The target is a DUF6285 domain-containing protein from Actinomycetota.

Target sequence: MQYRPDADELLDAVADLLERQVIAAVPPHLQHQVRVAANLCRILQREAQLGTTNDDAERHRLAALLGHDGSLLELRAELAARLDDPAPLDAVTDRAVRDALLATVRADLAIAKPGYDATAGTP

Starting binder: MSIKEKFEKAFEKYFARFDEDIKLIIKFFLYQEANGKLDDDELFIDFKKNWEELIKLAKSVFEFLESLD

This is the structural model for those sequences.
């Protein structure tokens, strides 16, 4: 197990430094680059914080939907192959696929949406 | 390993994971379109927002990596 600060804590500290001190200290033509770097750190922070949990939750949703366990890669491929078939799913299965994908989209959005806090007021 | 290579590796893993989710969701939309069901629902709205953020991110990553050369 890890005995050091979590990667998300370190990325938070680096992004804070970039946002709060470095942006103001560089010439204007470098400010965009520094803001991008801070934003990238925030995204990687959230990936470190949430990525494994989100992948495991996605795997569980797909396993329940498909009626058996497997790796996330295998389960995604199986659902993708079913969706390539134009035959309609029954209404219960269609709803279940939609709900599972919605949860995945929302989990991905929580990571992708930047903690773009240089201009934001609230946590 | 250079700073650029470190960032490239981190984002390659990140983008690869998103890409797999996106491919699956697009297949569902194509399936729904073929069955006359695609409409203004929560999945489509939230996916569109997610897609817009990913395009912004891809542009930012590209610009950032070029700045390291």
């Amino acid at each position: 197990m890890q005995y050091r600060p979590d990667a998300d804590e370190l990325l938070d500290a680096v992004a804070d430094l970039l946002e709060r001190q470095v942006i103001a200290a560089v010439p204007p033509h470098l400010q965009h680059q520094v803001r991008v770097a801070a934003n990238l750190c925030r995204i990687l922070q959230r990936e470190a914080q949430l990525g494994t949990t989100n992948d495991d939750a996605e795997r569980h949703r797909l396993a329940a939907l498909l009626g058996h366990d497997g790796s996330l890669l295998e389960l995604r491929a199986e659902l993708a192959a079913r969706l390539d078939d134009p035959a309609p799913l029954d209404a219960v299965t269609d709803r279940a696929v939609r709900d599972a994908l919605l949860a995945t989209v929302r989990a991905d959005l929580a990571i992708a949406k930047p903690g773009y806090d240089a201009t934001a007021g609230t946590p | 390993m250079s700073i650029k290579e470190k960032f490239e590796k981190a984002f390659e893993k990140y983008f690869a994971r998103f890409d797999e989710d996106i491919k699956l969701i697009i297949k569902f939309f194509l399936y729904q379109e073929a069955n006359g069901k695609l409409d203004d629902d929560e999945l489509f709205i939230d996916f569109k927002k997610n897609w817009e953020e990913l395009i912004k991110l891809a542009k930012s990553v590209f610009e950032f990596l070029e700045s390291l050369d």

Nothing here is measured in a lab: all structures and binding effects are computed predictions.

## Mutant 1: L43I

Q: The binder's L43, on helix 2, packs against target L101, L102 and V105. Does L43I help, hurt or make no difference?

A: It hurts predicted binding badly. The mutant has no reliable placement on the target, so there are no new contacts to read. Isoleucine is just as hydrophobic as leucine, but branches closer to the backbone, which may fit this spot or the helix poorly. L43 stays.

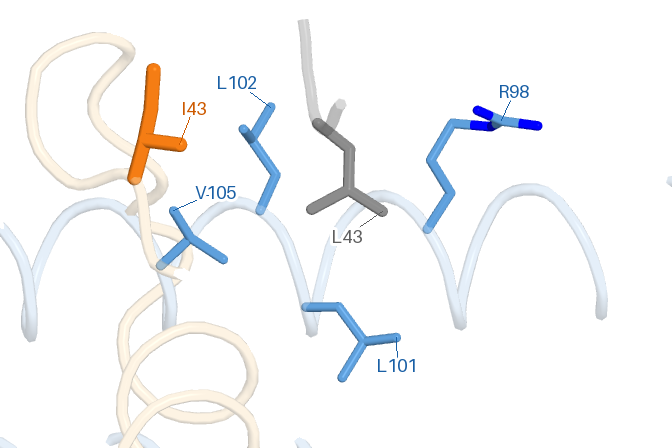
L43I, overlaid on the earlier pose beside target L101, L102 and V105, with the old side chain gray, the new one orange and target residues blue. Each close-up shows one of several predicted models, with close polar atoms joined by dashes; the text counts only contacts that most of the models share.

## Mutant 2: K49E

Q: K49, on the binder's helix 2, only grazes target L109. Does K49E raise binding?

A: It doesn't; predicted binding falls sharply, again without a dependable pose. So light a contact doesn't explain so large a loss, though the charge reversal may matter. The working design, our best so far, keeps K49.

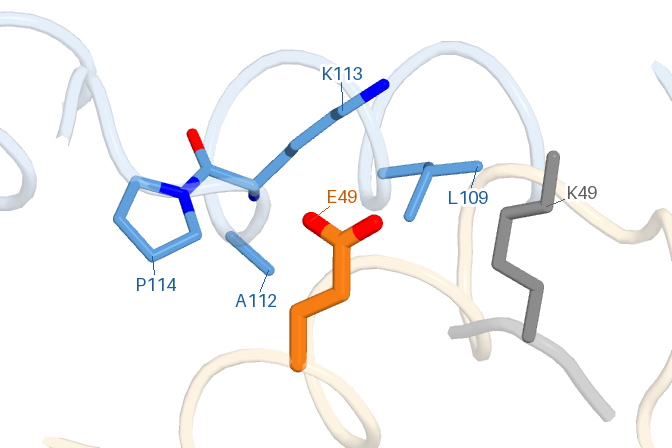
K49E, overlaid on the earlier pose near target L109, A112 and K113.

## Mutant 3: Y14F

Q: On helix 1, the binder's Y14 rests against target I43, E47 and I111. Does Y14F weaken binding?

A: No, it is predicted to strengthen it. F14 touches the same three residues. The tyrosine hydroxyl has no evident hydrogen bond to the target, so removing it probably avoids the cost of burying a polar group beside two isoleucines. Y14F joins the working design.

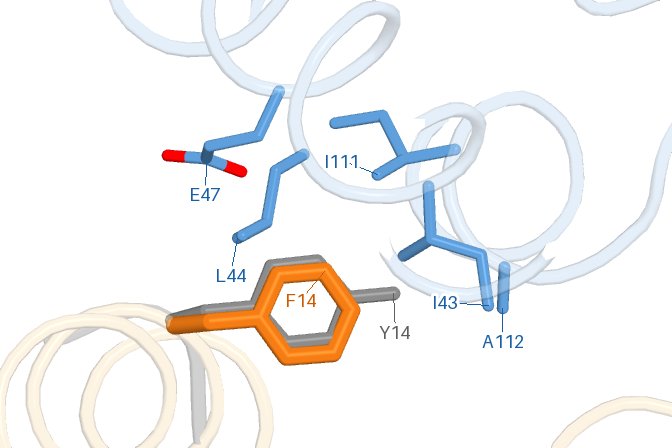
Y14F among target I43, E47 and I111.

## Mutant 4: F28Y

Q: Farther along helix 1, the binder's F28 contacts target L83, V97, R98 and L101. Before anyone orders F28Y, would it hurt binding?

A: No, it is essentially neutral in the prediction. Y28 keeps all four contacts and adds a hydrogen bond to target D94. That bond may only repay the cost of pulling the hydroxyl out of water. F28 stays.

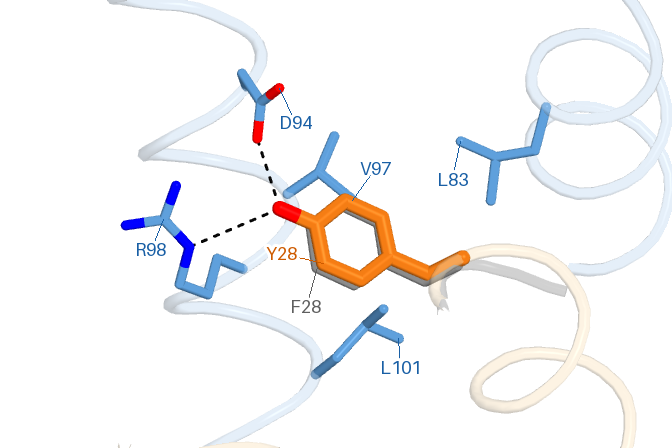
F28Y with target L83, D94, V97, R98 and L101.

## Mutant 5: F47S

Q: The binder's F47, on helix 2, just brushes target V105. Which binds more strongly, F47S or the working design?

A: The working design, by a wide predicted margin. The mutant can't be placed with confidence. The lost contact seems too minor to blame; the ring may instead support the binder's own core, which a small polar serine could not do. F47 is retained.

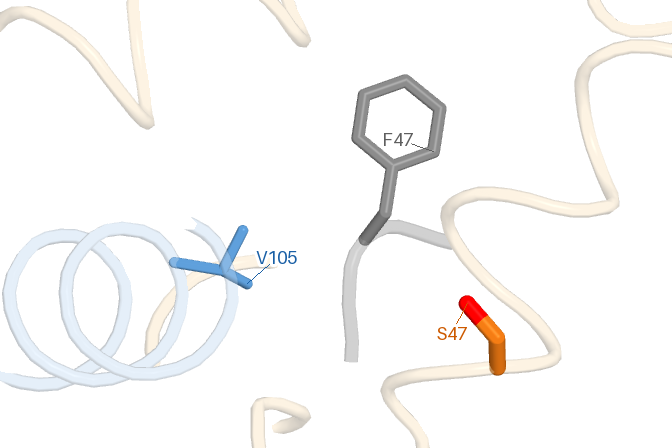
F47S, overlaid on the earlier pose next to target V105.

## Mutant 6: F14W

Q: The binder's F14 lies against target I43, E47 and I111. Is F14W helpful, harmful or neutral?

A: Harmful to predicted binding. W14 forms a hydrogen bond to target E47 but gives up I111, and binder F11 loses target L40 and L44. The larger ring seems to disturb the surrounding packing, despite new contacts on helix 2. Phenylalanine, the smallest and least polar of the three rings tried, stays.

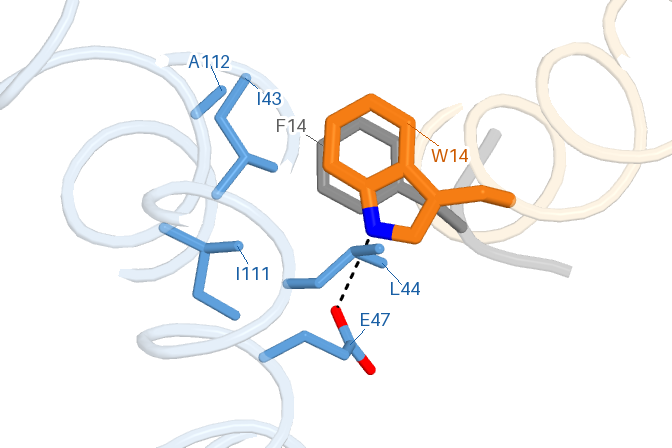
F14W beside target I43, E47 and I111.

## Mutant 7: R17S

Q: R17, on the binder's helix 1, forms salt bridges with target E47 and D108. Does R17S improve binding?

A: It doesn't; it lowers the modelled binding. S17 has no lasting contact with the target. This acidic patch likely needs a long, positive side chain, and serine has neither reach nor charge. We keep R17.

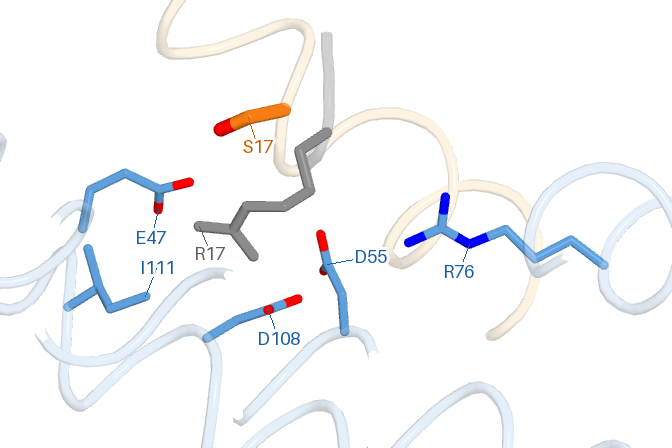
R17S facing target E47, D55 and D108.

## Mutant 8: D46A

Q: On helix 2, the binder's D46 touches target L102, pairs with R106 and hydrogen-bonds to Y116. Does D46A weaken binding?

A: No, predicted binding looks unaffected. A46 loses both polar interactions and only skims target L102 and V105. Those interactions may be worth little in competition with water, or alanine's preference for helices may offset them. With no gain, D46 remains.

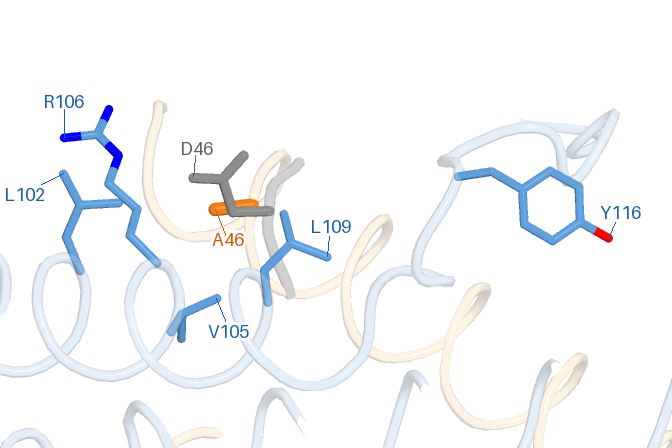
D46A near target L102, R106 and Y116.

## Mutant 9: E53K

Q: The binder's E53, also on helix 2, leans on target K113. If we make E53K, does binding suffer?

A: Yes, in the prediction it does. K53 makes no stable target contact, perhaps because the two lysines repel. Packing also shifts on helix 1, where binder F14 loses target I43 and E47. E53 stays.

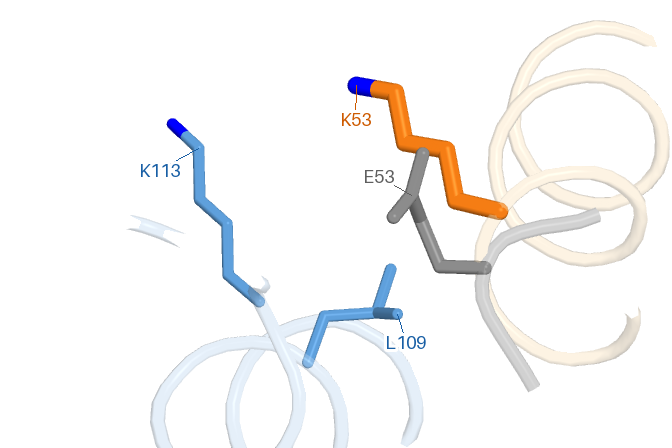
E53K near target L109 and K113.

## Mutant 10: F64L

Q: Near the end of helix 2, the binder's F64 covers target V36, A37 and L40. How does F64L rank against the working design?

A: The working design is predicted to bind more strongly. L64 loses all three contacts and merely grazes target Q33. Leucine probably lacks the breadth to cover this hydrophobic stretch of helix, so F64 is kept.

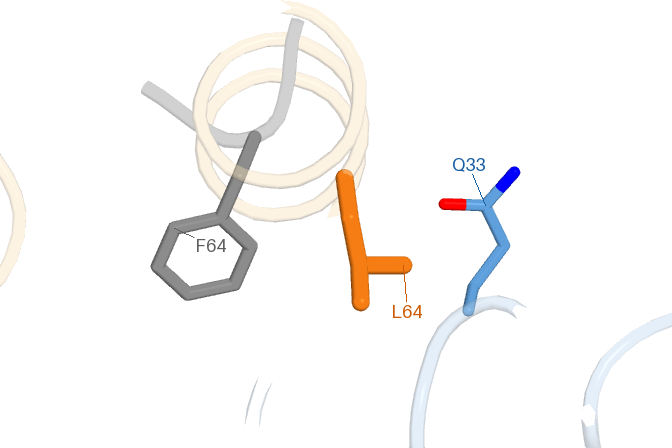
F64L near target Q33, with the old binder overlaid on the new pose.

## Mutant 11: F11A

Q: The binder's F11, on helix 1, packs against target L40 and L44. Does F11A help, hurt or leave things level?

A: It hurts computed binding. A11 no longer holds any target contact. A methyl group presumably can't fill the space the ring occupies against the two leucines. The working design keeps F11.

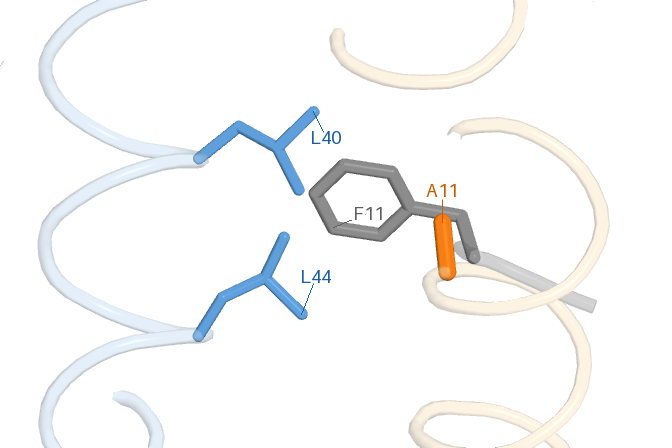
F11A opposite target L40 and L44.

## Mutant 12: F18V

Q: F18, on the binder's helix 1, meets target D108 and I111. Does F18V raise binding?

A: It doesn't; binding is predicted to drop. V18 still touches target D108 but loses I111, its hydrophobic partner. Valine's shorter reach is the likely cause, and its weaker helix preference may contribute. F18 stays.

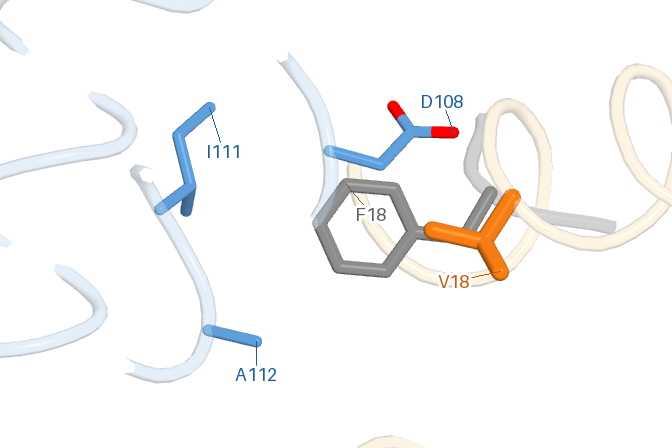
F18V with target D108, I111 and A112.

## Mutant 13: D21F

Q: On helix 1, the binder's D21 forms a salt bridge with target R76 and touches T104, while sitting close to the negative E58 and D108. Does D21F weaken binding?

A: Yes, the prediction says so. F21 packs against target L101, T104 and V105, but the salt bridge is gone, and binder E20 also loses R76. Engaging that arginine apparently matters more than gaining hydrophobic contact or escaping like charges. D21 remains.

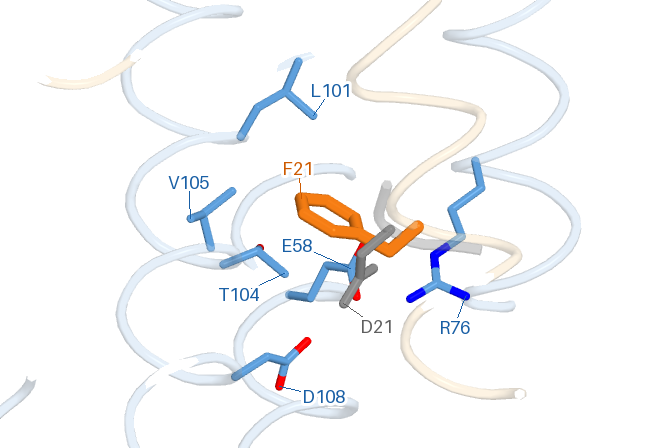
D21F among target R76, L101, T104 and V105.

## Mutant 14: V61I

Q: The binder's V61, on helix 2, contacts target L40. Would ordering V61I cost us any binding?

A: Yes, modelled binding suffers. I61 still touches target L40, but at the other end of the helix, binder E42 loses target L102 and R106, and binder L43 loses target L101. The extra carbon may nudge the helix out of place, though the contacts don't establish that. V61 stays.

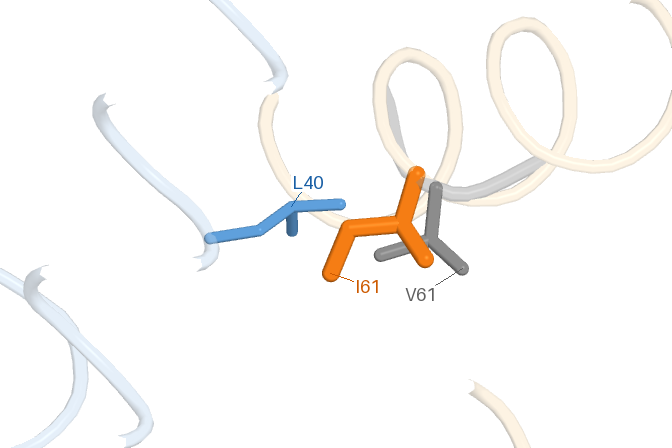
V61I against target L40.

## Mutant 15: K6F

Q: Early in helix 1, the binder's K6 has no consistent contact with the target. Which binds more strongly, K6F or the working design?

A: The mutant appears stronger in the prediction. F6 lightly touches target L11 and L44, while binder F11 gains target I43 and binder S67 loses target Q33. The ring may extend the hydrophobic patch or help seat its neighbors, although its own contacts are too faint to settle the reason. K6F is carried forward.

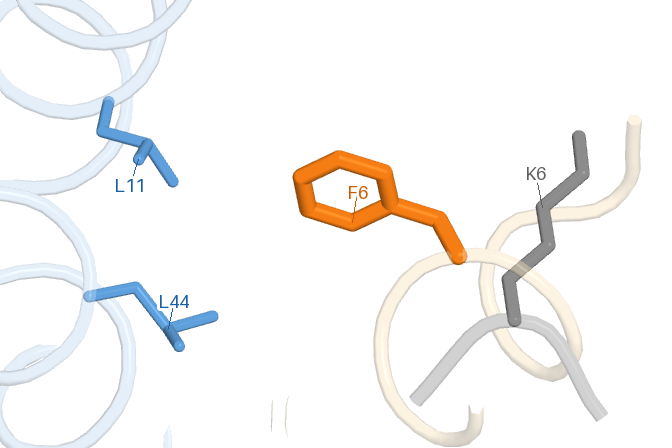
K6F near target L11 and L44.

## Mutant 16: F28Y

Q: With F6 in place, the binder's F28 still packs against target L83, V97, R98 and L101. Does F28Y help, hurt or stay neutral in this background?

A: Predicted binding is about the same. Y28 again preserves the packing and hydrogen-bonds to target D94, and binder E42 gains a salt bridge with target R98. As before, the added polar contacts seem to bring no net benefit, so F28 stays.

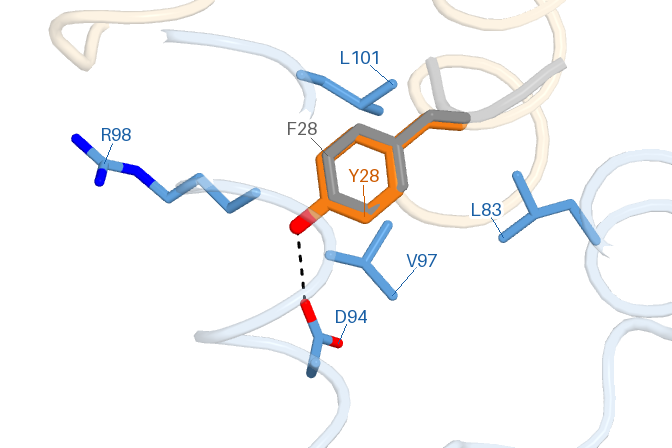
F28Y beside target L83, D94, V97, R98 and L101.

## What this target wants

The best design is K6F+Y14F. It has a confidently modelled interface and is predicted to bind far better than the starting binder.

Final binder: MSIKEFFEKAFEKFFARFDEDIKLIIKFFLYQEANGKLDDDELFIDFKKNWEELIKLAKSVFEFLESLD

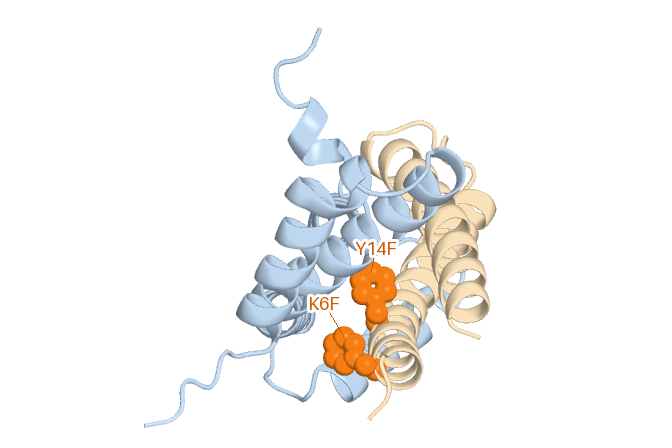
The final complex, with the target pale blue, the binder pale orange and the changed side chains as orange spheres.

The predictions favor broad hydrophobic rings against the target helix running from V36 to L44, and around target I111 and A112. Binder F11, F14, F18 and F64 carry that packing, with phenylalanine also preferred to lysine at position 6. Position 14 does better with phenylalanine than with tyrosine or tryptophan. Binder position 28, facing target L83, V97 and L101, accepts phenylalanine or tyrosine.

They also favor matched charges: binder R17 against target E47 and D108, binder D21 against target R76, and binder E53 near target K113. The polar contacts of binder D46 look dispensable.

The changes to avoid, by these predictions, are shrinking the rings at binder positions 11, 18, 47 and 64, removing the charge at 17 or 21, and reversing it at 49 or 53. Even conservative swaps call for care, since binder L43 and V61 both fare better than isoleucine in their places.